Mutational analysis of a nanobody designed against archaeal ribosomal protein eS17

The target is eS17, a protein of the small ribosomal subunit in Archaea. The site considered here spans two largely helical stretches and their adjoining loops, where charged and polar side chains lie among several isoleucines.

The target sequence is: MGRIKTTLIKRSSRQLIEKSPESFGKTFEENKKALGSTLPSKRMRNQIAGYIARINKNTKKIIDDGESNTDD

The starting nanobody sequence is: EVQLVESGGGLVQPGRSLTLSCAASGFTSSIDVMGWYRQAPGKQRELVAAIFSKVLRYADSVKGRFTISRDNAKNSIYLQMNSLRPEDTALYYCARIDLLGGGRYHFYWGQGTQVTVSS

Residues are numbered sequentially along each chain rather than by an antibody convention. Every structure and binding effect described here is a computational prediction, not a measurement. Each variant is made from, and compared with, the current lead, which is initially the starting nanobody.

The first variant changes Tyr105 to Ser in the binder's third complementarity-determining region (CDR3). The starting nanobody cannot be placed reliably on the target, so its contacts are unknown. The binder bearing serine is predicted to underperform the current lead. Its placement is also uncertain, so contacts cannot explain the result, although serine keeps a hydroxyl while giving up a large ring.

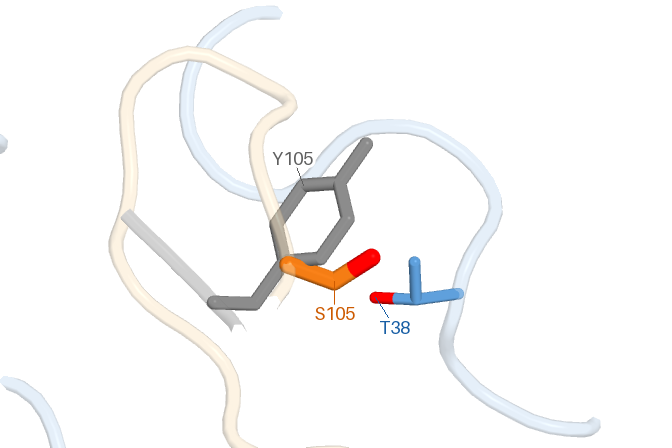
Tyr105 to Ser near target Thr38, with the old binder laid onto the new pose, the old side chain gray, the new one orange and the target blue. Dashes in these pictures mark polar contacts in a single prediction; the text goes by what most predictions agree on, which may be fewer bonds.

Ser53 to Pro replaces a CDR2 residue whose partners are likewise unknown. The proline variant is a comparable predicted hit to the current lead and is not kept. No dependable pose emerges to show how the stiffer backbone is accommodated.

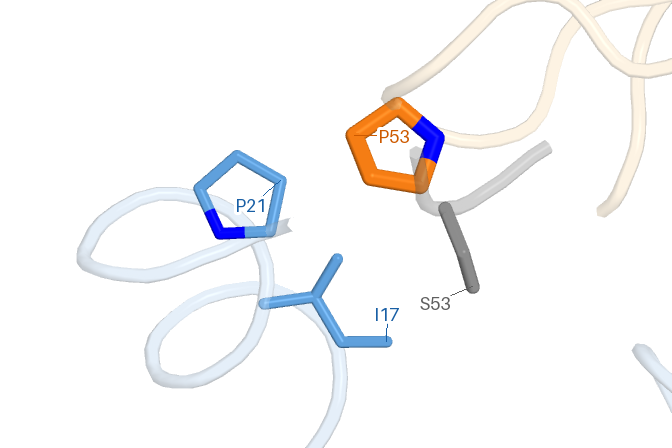
Ser53 to Pro near target Ile17 and Pro21, with the old binder superposed on the new pose.

Tyr105 to Asn exchanges the unplaced ring for a small amide. In the prediction, this seems to hurt binding. The complex remains unresolved, but hydrogen-bonding ability alone apparently cannot replace tyrosine.

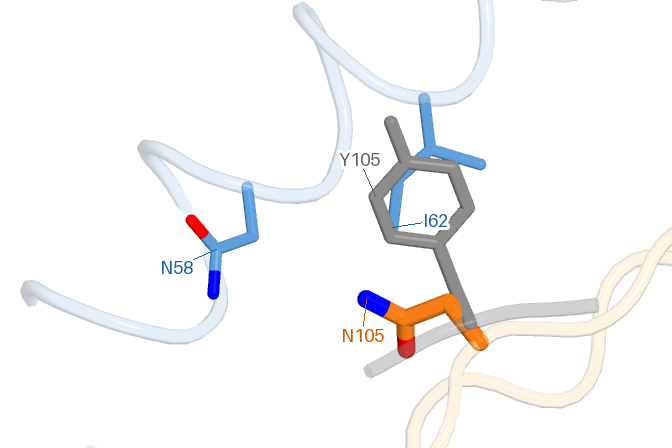
Tyr105 to Asn near target Asn58 and Ile62, with the old binder superposed on the new pose.

Tyr105 to Arg puts a long, positive side chain at the same position. When it is introduced, predicted binding declines. No contacts can be trusted, though length alone seems insufficient too.

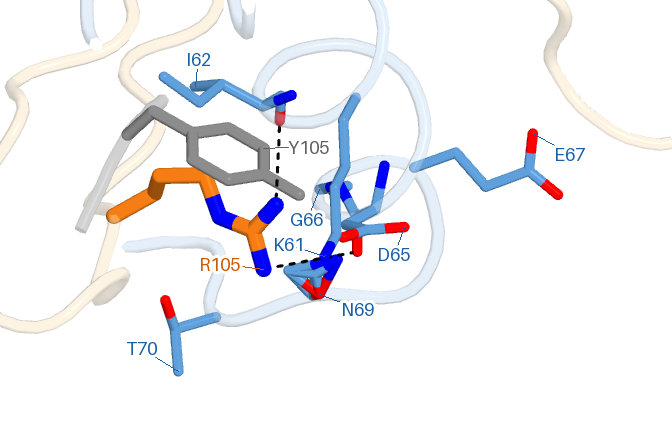
Tyr105 to Arg with nearby target residues, including Ile62, Asp65 and Asn69.

Leu99 to Tyr makes an aliphatic CDR3 residue of unknown contacts aromatic. Following this mutation, the binder is expected to bind less tightly. The ring may be too bulky, but there is no reliable geometry to confirm this.

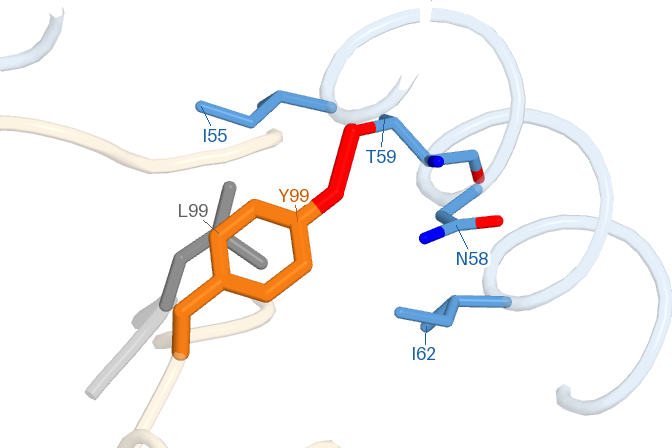
Leu99 to Tyr with target Ile55, Asn58, Thr59 and Ile62.

Phe107 to Met replaces another unplaced CDR3 ring with a flexible, nonpolar chain. The computed outcome is a probable impairment. The pose stays uncertain, but hydrophobicity without the ring's shape may be inadequate.

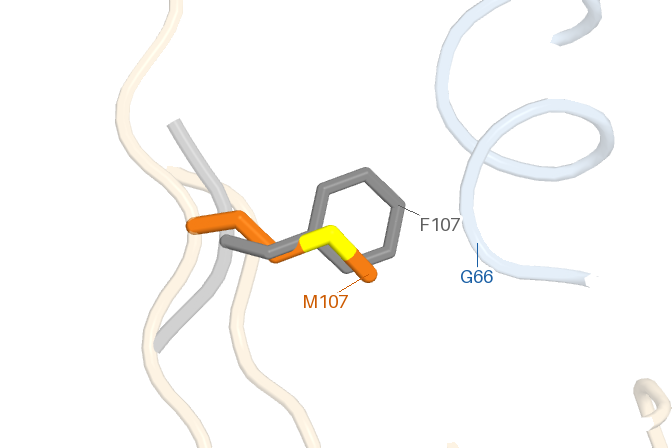
Phe107 to Met near target Gly66, with the old binder superposed on the new pose.

Phe107 to Asn makes that side chain short and polar. The binder bearing asparagine falls behind the current lead in the prediction. Lost nonpolar surface is a plausible cause, although no contacts can be assigned.

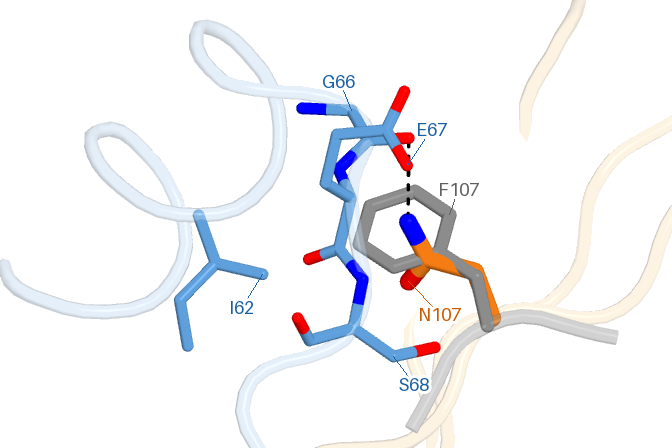
Phe107 to Asn with target Ile62, Gly66, Glu67 and Ser68.

Lys54 to Asp reverses a CDR2 charge with no established partner. This variant is a weaker predicted hit than the current lead. Without a settled pose, the effects of charge and length cannot be separated.

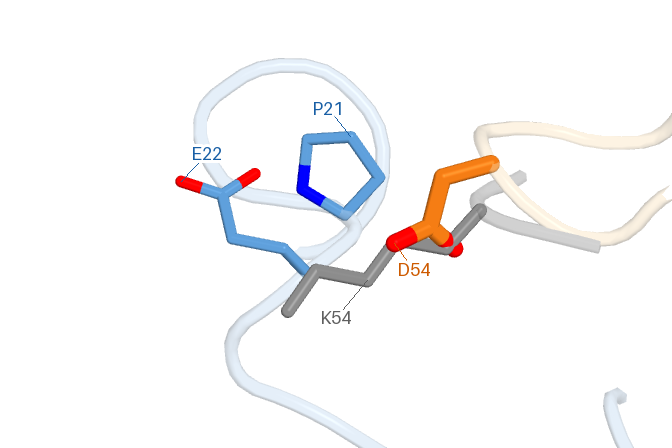
Lys54 to Asp near target Pro21 and Glu22, with the old binder superposed on the new pose.

Phe107 to Gln substitutes a longer amide for the unplaced ring. The mutation appears to harm modelled binding. Its contacts are undetermined, but extra reach does not seem to make an amide suitable.

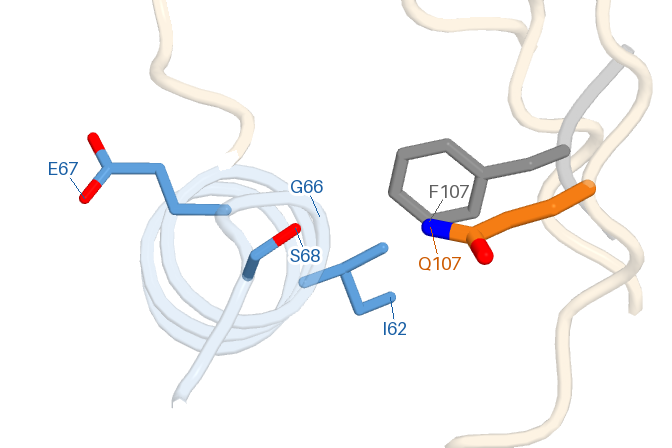
Phe107 to Gln with target Ile62, Gly66, Glu67 and Ser68.

Tyr105 to Leu offers a branched hydrocarbon in place of the phenol. When it enters the current lead, computed binding weakens. The placement is again unreliable, but the losses with polar, charged and aliphatic replacements suggest that the ring matters.

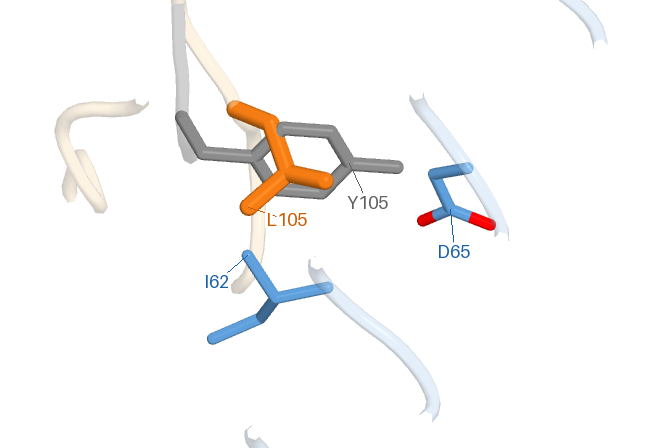
Tyr105 to Leu near target Ile62 and Asp65, with the old binder superposed on the new pose.

Phe107 to His substitutes a smaller, more polar ring. After this change, the binder is predicted to hold the target less tightly. No firm contacts account for this, though aromaticity alone appears insufficient.

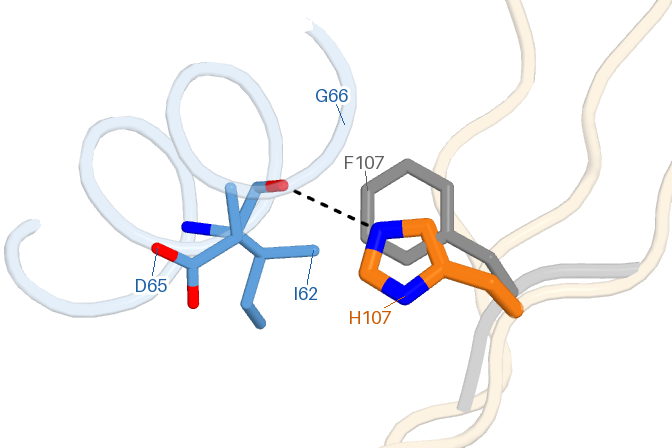
Phe107 to His near target Ile62, Asp65 and Gly66, with the old binder superposed on the new pose.

Phe107 to Lys places a flexible cation at that position. The prediction is a probable loss of binding, and the starting nanobody remains the lead. The pose is unresolved, but every replacement here is consistent with a preference for a large, nonpolar ring.

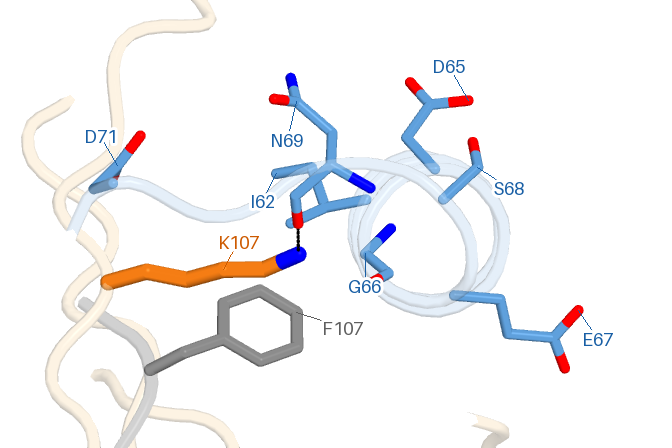
Phe107 to Lys with nearby target residues, including Ile62, Asp65, Glu67 and Asp71.

Arg57 to Glu reverses the charge of a CDR2 residue with no assignable contacts. The binder bearing glutamate is predicted to outperform the current lead and replaces it. The complex now has a credible pose, in which Glu57 forms a salt bridge with target Lys26 and rests against target Lys60 and Ile63. These lysines would probably repel arginine, whereas a carboxylate complements them.

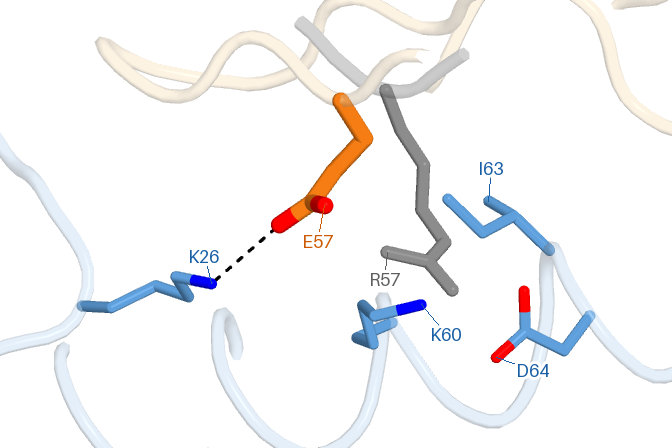
Arg57 to Glu with target Lys26, Lys60, Ile63 and Asp64.

Arg104 to Gly removes a CDR3 side chain that lies against target Thr70. The glycine variant is a weaker computed hit and is discarded. Gly104 makes no lasting contact, binder Gly103 and Tyr105 lose their backbone hydrogen bonds to target Asn69, and binder Glu57 leaves target Ile63. New contacts from binder Val33 and Phe52 to Ile63, and a hydrogen bond from binder Trp109 to target Glu67, apparently do not compensate. Glycine may make the loop too flexible to pair with the target backbone.

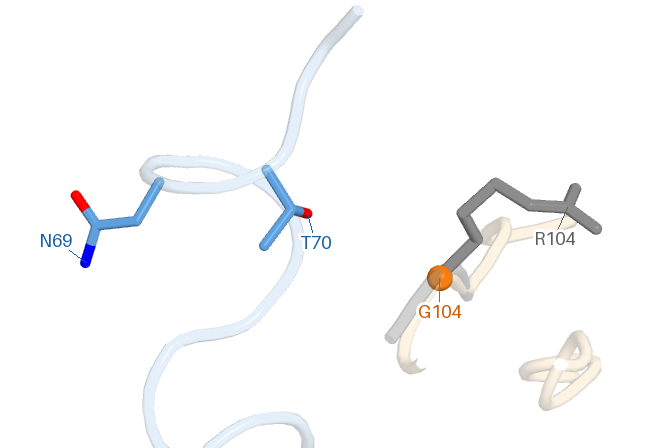
Arg104 to Gly with target Asn69 and Thr70.

Phe52 to Tyr adds a hydroxyl to a CDR2 ring that sits against target Asn56 and Thr59. This seems to help predicted binding, and the mutation is carried forward with Glu57. Tyr52 keeps both contacts and also reaches target Ile63, while binder Lys54 gains packing against target Glu22 and Gly25. No hydrogen bond from the hydroxyl to the target appears, so the benefit probably reflects closer seating of CDR2.

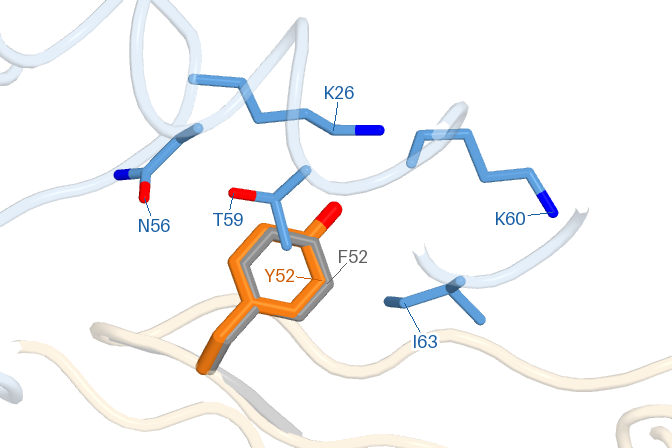
Phe52 to Tyr with target Lys26, Asn56, Thr59, Lys60 and Ile63.

His106 to Gln alters a CDR3 residue that hydrogen-bonds to target Thr70 and Asp72. When glutamine is introduced, predicted binding holds steady, and the lead keeps histidine. Gln106 bonds to target Ser68 and Thr70, so one polar partner seems to substitute for another.

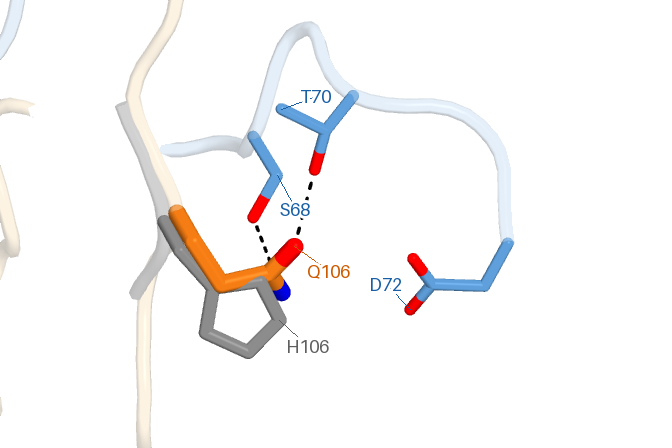
His106 to Gln with target Ser68, Thr70 and Asp72.

Arg104 to Thr shortens and neutralizes the side chain resting on target Thr70. Following this mutation, the binder is expected to bind about as tightly as the current lead, which is unchanged. Thr104 preserves the contact. Set beside the glycine result, this suggests that having a side chain matters more here than having a charge.

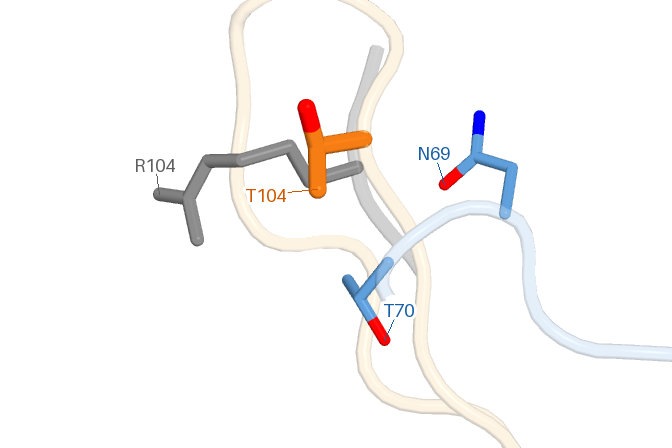
Arg104 to Thr with target Asn69 and Thr70.

Lys54 to Ser shortens a residue that forms a salt bridge with target Glu30, touches target Glu22, Phe24 and Gly25, and pairs its backbone with those of target Pro21 and Phe24. The prediction is probably no net change, and lysine is retained. Ser54 loses the salt bridge and some packing, but keeps the backbone pairing and the Glu22 contact and adds a hydrogen bond to the Phe24 backbone. The main chain may therefore do most of the work. Aspartate perhaps fares worse in the starting nanobody because target Glu22 and Glu30 repel it.

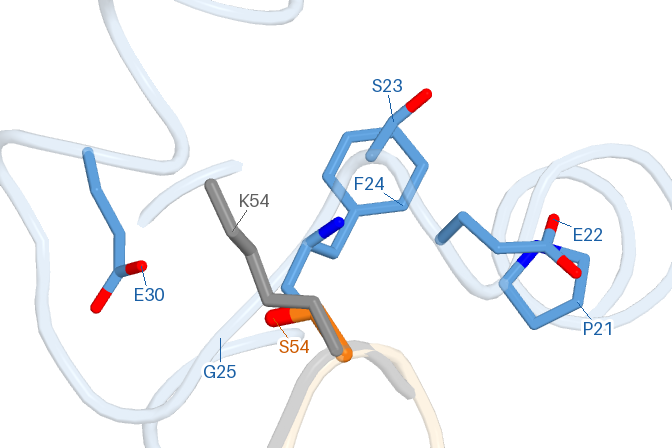
Lys54 to Ser with target Pro21 through Gly25 and Glu30.

Asp32 to Leu replaces an acidic CDR1 residue that has no persistent contact with the target. The binder bearing leucine is predicted to outperform the current lead and succeeds it. Leu32 has no persistent contact either, so the interface does not explain the gain. An indirect effect on loop shape or overall charge is possible.

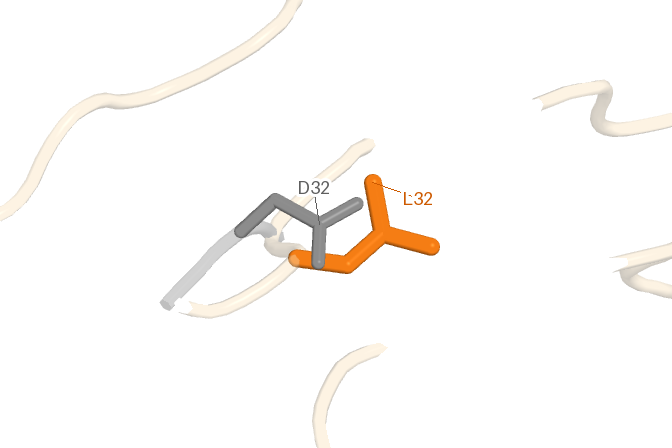
Asp32 to Leu, with no target residue close enough to be drawn.

The best design overall combines Arg57 to Glu, Phe52 to Tyr and Asp32 to Leu. It is predicted to bind far better than the starting nanobody, and its interface is modelled with confidence.

Its sequence is: EVQLVESGGGLVQPGRSLTLSCAASGFTSSILVMGWYRQAPGKQRELVAAIYSKVLEYADSVKGRFTISRDNAKNSIYLQMNSLRPEDTALYYCARIDLLGGGRYHFYWGQGTQVTVSS

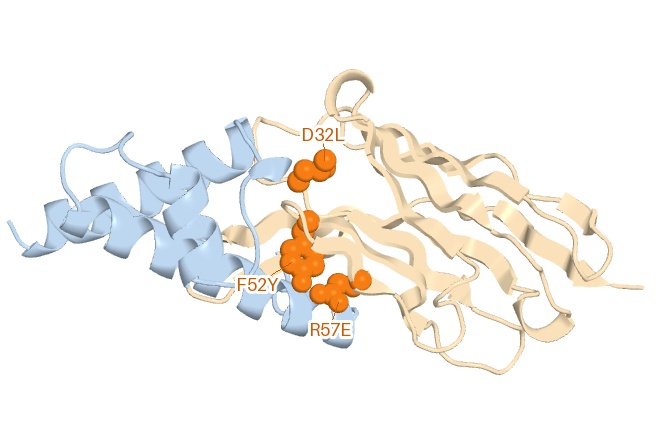
The final complex, with the target pale blue, the binder pale orange and the side chains that differ from the start as orange spheres.

The predictions favor a binder that covers the target's helical isoleucines and hydrogen-bonds to the loops on either side. Target Ile63 is surrounded by binder Val33, Leu47, Ala50 and Tyr52, with tyrosine preferred to phenylalanine at 52, and its backbone bonds to binder Tyr37. Binder position 57 favors an acid facing target Lys26 and Lys60. Position 54 supplies backbone pairing with either lysine or serine, while framework Arg70 and Asn72 engage target Glu22. In CDR1, Ser29 bonds to target Glu18, Ile31 lies against target Arg14 and Ile17, and leucine is preferred to aspartate at 32 for reasons that remain unclear.

In CDR3, the predictions favor tyrosine at 105 and phenylalanine at 107. Both cover target Ile62 in the final model, and Tyr105 also bonds to target Asp65 and pairs with the backbone of target Asn69. This may explain their sensitivity, although their replacements are assessed only in designs of uncertain pose. Binder position 104 accepts arginine or threonine, and 106 accepts histidine or glutamine. The predictions argue against replacing either ring at 105 or 107, and against glycine at 104, tyrosine at 99, aspartate at 54 and arginine at 57.